# A nanobody against the B5 domain of phenylalanine–tRNA ligase

How can one binder suit a surface where charged and oily side chains lie side by side? Covering a hydrophobic group is usually favorable, while covering a charge costs energy unless a polar partner replaces the lost water. A largely helical site on the B5 domain of the phenylalanine–tRNA ligase beta subunit from *Rhodopirellula baltica* poses this problem.

Target sequence: PARETVLLRPKRVAALLGLEIETAELDKILRSLGCEVSAFADGLQCVPPSWRHDLTREVDLIEEVARIHGYDQIPE

Starting nanobody: QLQLVESGGGLVQAGGSMRLSCAASRNDGIPAIGWHRQAPGKQRELVAKILNNLPINADSVKGRFTISRDNTKNTVYLQMNSLKVEDTAVYYCAAFEDATWEDYWGQGTQVTVSS

Here is the predicted structure of the unmutated complex.
């Protein structure tokens, strides 16, 4: 079973979250999730860990970025 | 063809509360939906949105506004508490469609906070 590569683009992160996060910080956050990360064109290529079946789309990664970055402490 | 219908706006005294509703014509393919506002003479700004199931609030309303979603009704709510005169604005429901990378906007609802 192949692990899918998901592209994370800082412009889309900014569009969805309404704030800009430096590419270096995005790289750090993705690696903290256990992702394999490499530079690609205008963003980051991310291979999520095999146990994170919920991380299949760019929006899934952006949600994790928001959670880890601490954009508002979000109550359940 | 996404349609967004806002309701719940009106006049309220400072310190009061108000709840806005936004009904969406569908739910699928819409990773983010929420609220922006535009006060007279100011640029439109984000108030709150839900990304998947993660609520995100602007700093200016943190602790006072709560966004929630009822996926069975395709509806997003904005509960606004401890309202201030500065919260006076037209509030727009907005949804982001992943496939088109476009925002869809409602017509807006006026919220007026009197002192």
């Amino acid at each position: 079973p192949a692990r899918e590569t998901v592209l994370l683009r800082p412009k889309r992160v900014a569009a969805l979250l309404g704030l800009e996060i430096e590419t270096a910080e995005l790289d750090k956050i993705l690696r903290s999730l256990g992702c394999e990360v490499s530079a690609f064109a205008d963003g980051l290529q991310c291979v999520p860990p095999s146990w994170r079946h919920d991380l299949t789309r760019e929006v899934d990664l952006i949600e994790e970025v928001a959670r880890i970055h601490g954009y508002d402490q979000i109550p359940e | 063809q996404l349609q967004l219908v806002e309701s719940g706006g009106g006049l309220v005294q400072a310190g009061g509360s108000m709840r806005l509703s936004c009904a969406a014509s569908r739910n699928d393919g819409i990773p983010a939906i929420g609220w922006h506002r535009q006060a007279p003479g100011k640029q439109r700004e984000l108030v709150a949105k839900i990304l998947n199931n993660l609520p995100i609030n602007a700093d200016s309303v943190k602790g006072r506004f709560t966004i929630s979603r009822d996926n069975t009704k395709n509806t997003v709510y904005l509960q606004m508490n401890s309202l201030k005169v500065e919260d006076t604005a037209v509030y727009y429901c907005a949804a982001f469609e992943d496939a088109t990378w476009e925002d869809y906007w409602g017509q807006g609802t006026q919220v007026t906070v009197s002192s």

All structures and outcomes here are computed predictions, and real binding may differ. Residues are numbered sequentially along each chain, without an antibody numbering scheme. Each mutant alters the binder and is built from, and compared with, the best design so far.

## The binder's loops and the target's helices

Ala32 in CDR1 has no stable partner, while Trp101 in CDR3 rests against target Arg9 and Arg12. Does changing Ala32 to Val and Trp101 to Asp raise, lower or preserve binding? It is predicted to preserve it, so the starting design stays. Val32 reaches target Leu16, Asp101 only grazes the arginines, and binder Lys62 stops packing against target Asp72. Gains and losses may cancel.

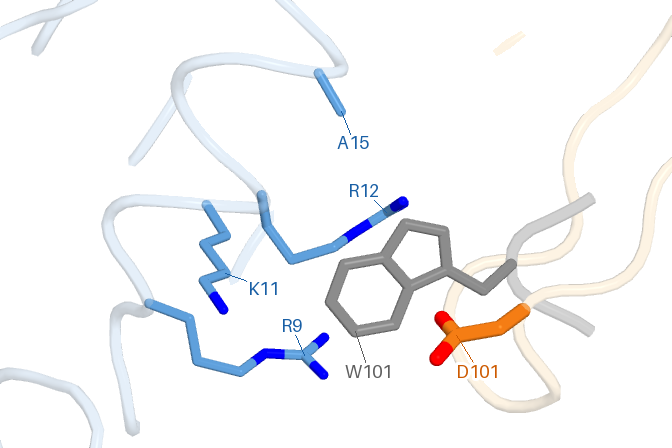
Trp101 to Asp near target Arg9 and Arg12, with the old side chain gray, the new one orange and target residues blue. Each close-up shows one of several predicted models, with close polar atoms joined by dashes; some don't hold up in repeat predictions, and the text doesn't count them.

Leu54 in CDR2 lies across target Glu63, Ala66 and Arg67. Should we worry about changing Leu54 to Lys, along with Trp101 to Tyr beside the arginines? Yes, binding is predicted to worsen. The mutant cannot be placed reliably, so neither mutation can be singled out.

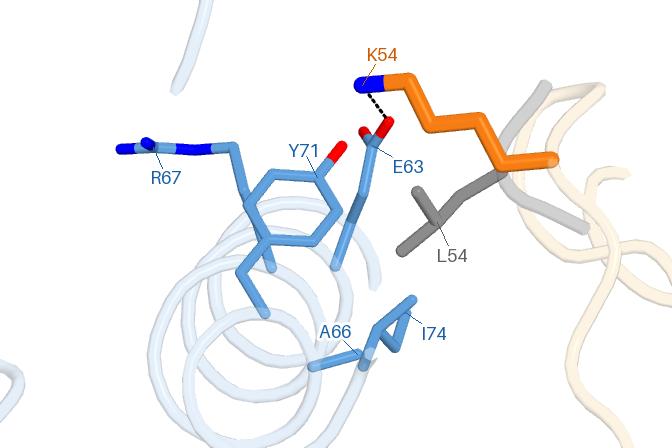
Leu54 to Lys beside target Glu63, Ala66 and Arg67.

Binder Leu51 touches target Ile62 and Glu63. Is binding lower or higher after Leu51 to Thr? Lower, in the prediction. No dependable arrangement emerges, but a hydroxyl group may be unwelcome among nonpolar contacts.

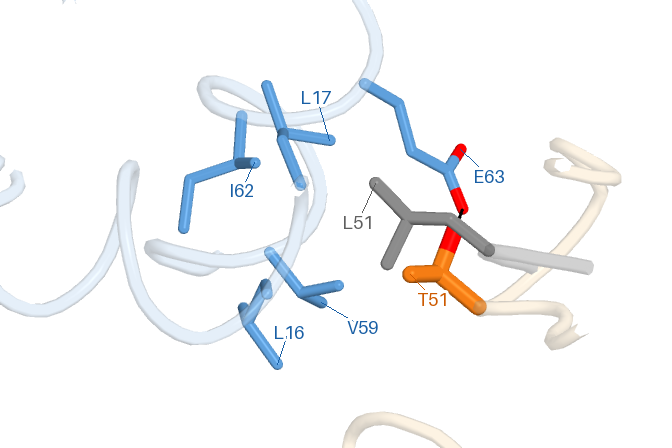
Leu51 to Thr among target Leu16, Leu17, Ile62 and Glu63.

Does Trp101 to Asp alone, removing the ring from target Arg9 and Arg12, compromise binding? No, it is expected to match the starting design, which stays. Asp101 forms salt bridges with both arginines but sits near target Glu58, whose repulsion may offset them. Binder Lys62 again loses its packing against target Asp72.

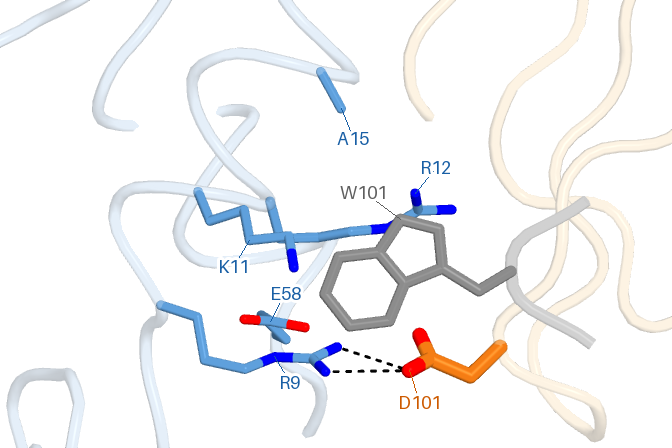
Trp101 to Asp with target Arg9, Arg12 and Glu58.

## Around target Ile74, Leu16 and Tyr71

Binder Pro55 leans on Ile74 in a target loop. Does Pro55 to Trp strengthen, weaken or preserve binding? Predicted binding is about the same, and the mutation is not kept. The mutant's placement is uncertain, so contacts cannot explain this tolerance.

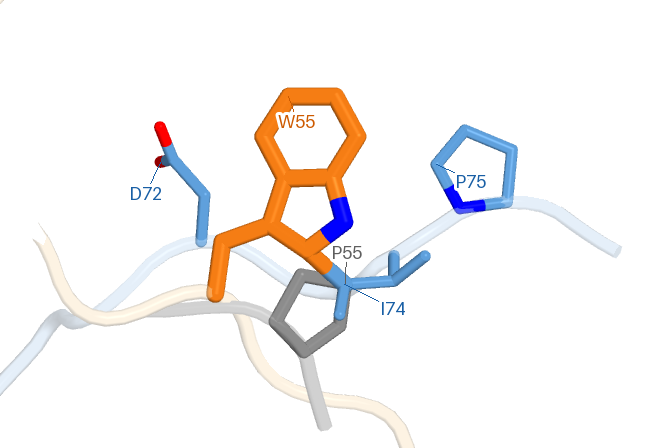
Pro55 to Trp near target Asp72, Ile74 and Pro75.

Binder Ala32 makes no lasting target contact. Is Ala32 to Gly any cause for concern? Yes, binding is expected to weaken. There is no trustworthy structure to inspect, though glycine's flexibility could loosen CDR1.

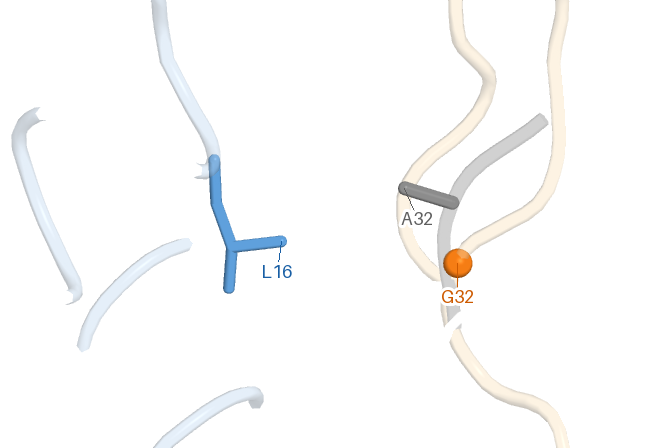
Ala32 to Gly near target Leu16.

Binder Ile56 sits against target Tyr71. Does binding fall or rise with Ile56 to Lys? It is predicted to fall. The binding geometry is unresolved, but a charged side chain is plausibly a poorer partner here than a compact hydrophobic one.

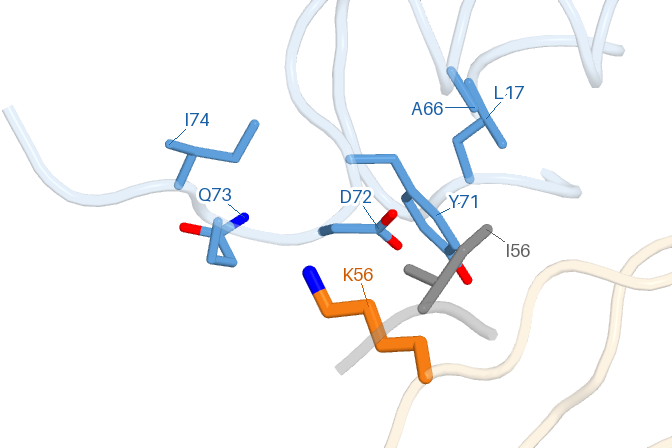
Ile56 to Lys beside target Tyr71 and Ile74.

## The target's backbone and acidic side chains

Asp103 in CDR3 has no regular contact with the target. Does Asp103 to Trp compromise binding? No, it is a predicted improvement and becomes the best design so far. The binder shifts, Trp103 hydrogen-bonds to the backbone of target Ala15, and binder Lys62 no longer packs against target Asp72. The likely advantage is a large ring bearing a hydrogen-bond donor, which aspartate lacks.

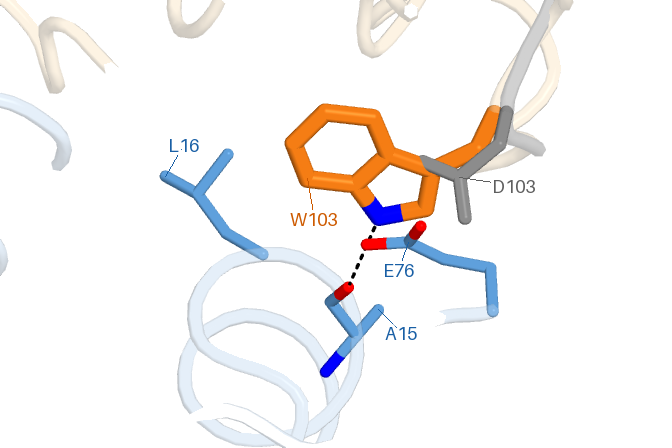
Asp103 to Trp near target Ala15 and Leu16, with the old binder laid onto the new pose.

Binder Asn52 now hydrogen-bonds to target Asp60 and Glu63. Does Asn52 to Asp raise, lower or preserve binding? It lowers predicted binding. Asp52 gains a salt bridge to target Arg57 and has a backbone hydrogen bond with Glu63, while binder Ala32 meets target Leu16. Placing a negative charge beside Glu63 probably outweighs these contacts.

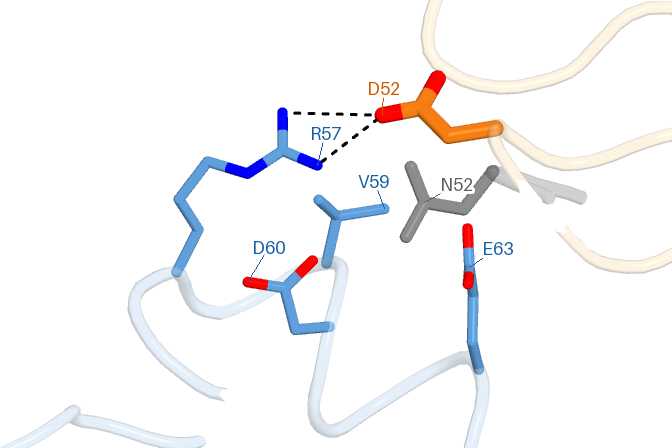
Asn52 to Asp among target Arg57, Asp60 and Glu63.

Binder Lys49 hydrogen-bonds to the backbone of target Leu16 and touches Tyr71. Need we worry about Lys49 to Arg, combined with Asn52 to Gly at the acidic patch? Yes, modelled binding worsens. Arg49 only brushes target Leu16 and Leu17, and Gly52 scarcely reaches Glu63. Either loss could be responsible.

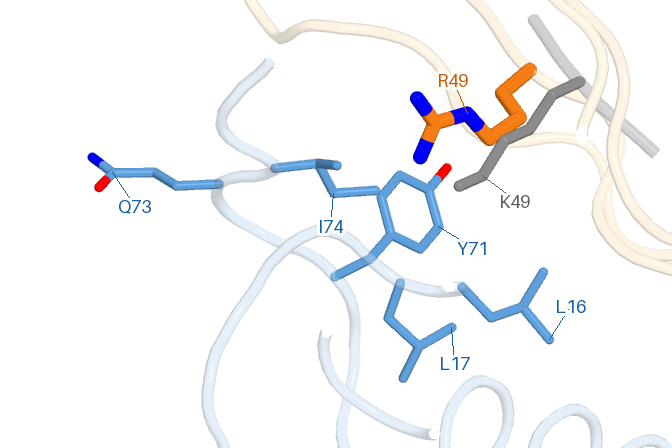
Lys49 to Arg near target Leu16, Leu17 and Tyr71.

Binder Trp101 covers target Arg12, and Trp103 bonds to the target backbone at Ala15. Is binding lower or higher after Trp101 to Asp and Trp103 to Tyr? Neither: the prediction is essentially unchanged, and both tryptophans stay. Asp101 forms a salt bridge with Arg12, and Tyr103 keeps the backbone bond, suggesting that either aromatic donor can serve. Binder Phe96 gains contact with target Arg12, while binder Leu51 leaves target Glu63.

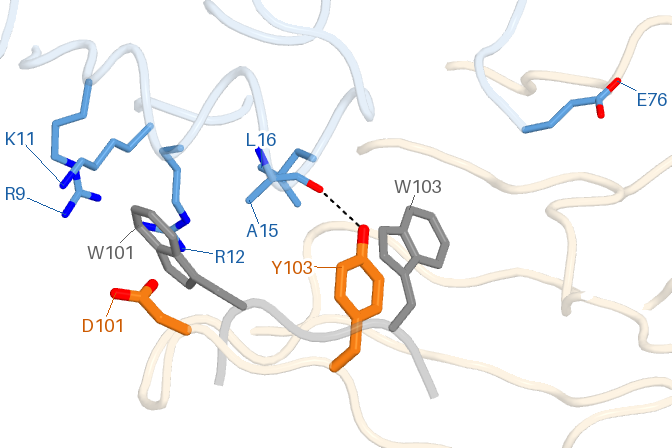
Trp101 to Asp and Trp103 to Tyr beside target Arg12 and Ala15.

## The hydrophobic patch at target Leu16 and Val59

Binder Pro31 touches target Val59, and binder Leu51 now lies against target Leu16 and Glu63. Do Pro31 to Trp and Leu51 to Val compromise binding? No, predicted binding improves, and both are carried forward. Trp31 stays on Val59, Val51 settles against target Leu16 and Leu17, and binder Trp101 picks up target Glu58. The hydrophobic surfaces may fit better, though the credit belongs to the pair.

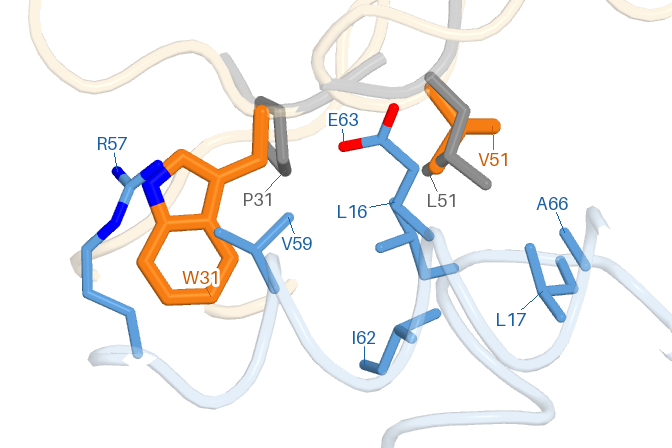
Pro31 to Trp and Leu51 to Val with target Leu16, Leu17 and Val59.

Binder Trp31 rests on target Val59, while binder Trp101 spans target Arg12, Glu58 and Ile62. Do Trp31 to Leu and Trp101 to Asp raise, lower or preserve binding? They are predicted to raise it, making this the best design so far. Leu31 contacts both target Leu16 and Val59. Asp101 packs against Arg12 and pairs with its charge, and binder Asp98 gains a salt bridge and a backbone hydrogen bond there. The earlier neutral results with Asp101 hint that Leu31 matters, but neither is tested alone in this background.

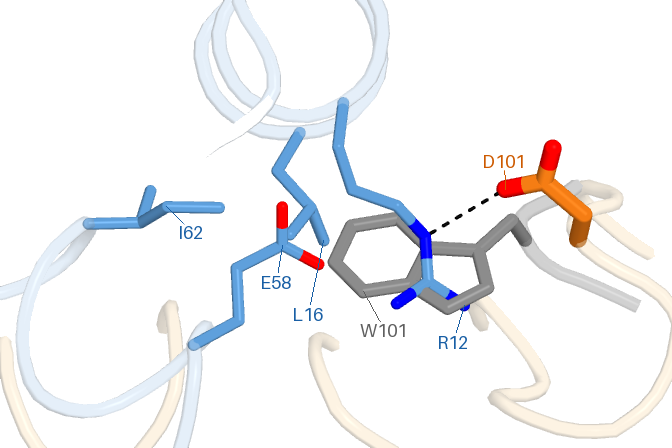
Trp101 to Asp near target Arg12, Glu58 and Ile62.

## Around target Glu63 and Arg12

Binder Leu54 covers target Glu63, Ala66, Arg67 and Tyr71, and binder Asp98 holds target Arg12. Should Leu54 to Asp with Asp98 to Glu concern us? Yes, predicted binding is far worse. Asp54 presses a negative charge against Glu63, and Glu98 hardly engages Arg12. Repulsion and a lost salt bridge may both contribute.

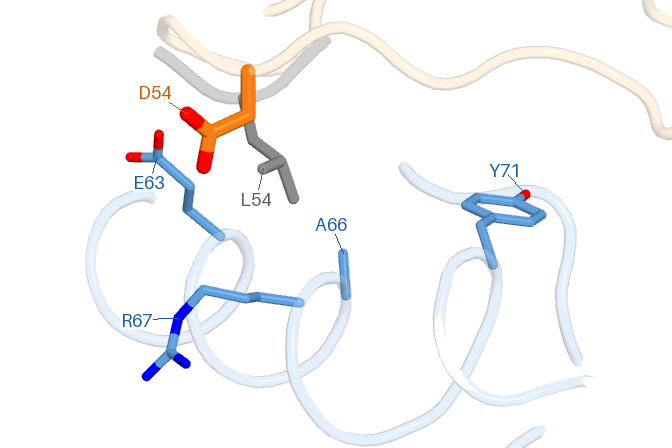
Leu54 to Asp beside target Glu63, Ala66, Arg67 and Tyr71.

Binder Val51 now touches target Leu17, and binder Asn52 hydrogen-bonds to target Arg57, Asp60 and Glu63. Is binding lower or higher after Val51 to Leu and Asn52 to Gly? Much lower, as modelled. Leu51 reaches target Leu16, Ile62 and Glu63, and binder Asn53 adds a backbone hydrogen bond with Glu63. However, Gly52 makes little contact, and binder Asp101 loses its packing against target Arg12. The missing asparagine bonds are the likeliest cost.

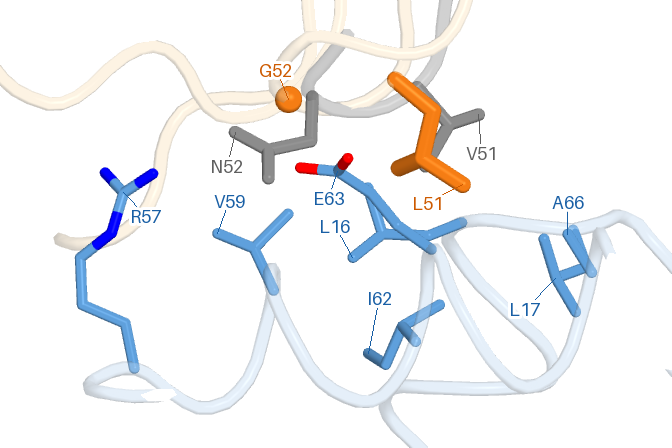
Val51 to Leu and Asn52 to Gly among target Leu16, Val59 and Glu63.

Binder Ala99 has no consistent target partner. Does Ala99 to Pro, with Asn52 to Gly at that same hydrogen-bond network, compromise binding? Yes, the predicted loss is large. Gly52 again only skims target Val59 and Glu63, and binder Asn53 gains its backbone bond. Pro99 makes no stable contact, yet binder Asp98 loses its backbone bond with target Arg12, and binder Trp103 slips off target Leu16. Proline may distort CDR3, compounding the loss of asparagine.

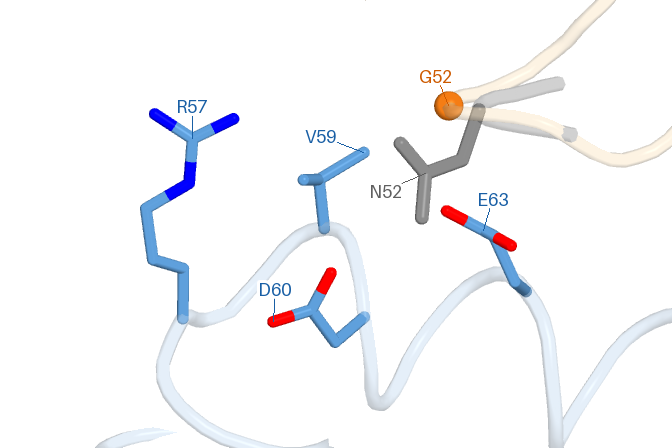
Asn52 to Gly near target Arg57, Asp60 and Glu63.

Binder Phe96 nestles against target Arg12, Ala15 and Leu16. Does Phe96 to Pro raise, lower or preserve binding? It sharply lowers predicted binding. The complex cannot be modelled with confidence, but proline removes a broad aromatic surface and may disturb the base of CDR3.

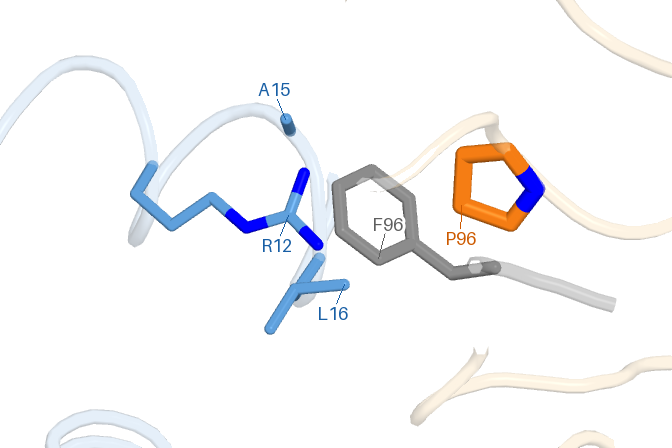
Phe96 to Pro beside target Arg12, Ala15 and Leu16.

## The whole interface

The best design overall carries Pro31 to Leu, Leu51 to Val, Trp101 to Asp and Asp103 to Trp. It is predicted to bind far better than the start, with a confidently modelled interface.

Its sequence: QLQLVESGGGLVQAGGSMRLSCAASRNDGILAIGWHRQAPGKQRELVAKIVNNLPINADSVKGRFTISRDNTKNTVYLQMNSLKVEDTAVYYCAAFEDATDEWYWGQGTQVTVSS

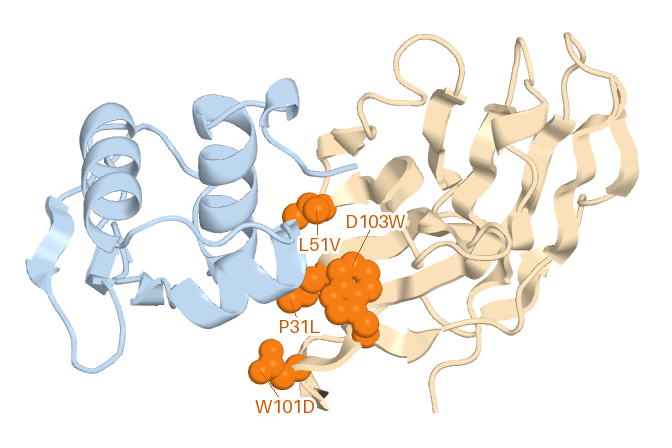
The final complex, with the target pale blue, the binder pale orange and side chains that differ from the start as orange spheres.

The predictions favor hydrophobic binder residues over the target's Leu16, Leu17 and Val59: leucine at 31, valine at 51 and phenylalanine at 96. Binder Leu54 and Ile56 extend this cover toward target Ala66, Tyr71 and Ile74.

They also favor well-matched polar groups. The neutral amide of binder Asn52 serves target Arg57, Asp60 and Glu63 together, and aspartates at 98 and 101 pair with target Arg12. Binder Lys49 and an aromatic donor at 103 bond to the target's backbone.

They disfavor negative charge near target Glu63, threonine at binder position 51, lysine at 56, glycine at 32 and proline at 96. Glycine at 52 and either charge at 54 also look worth avoiding, although these appear only alongside other mutations.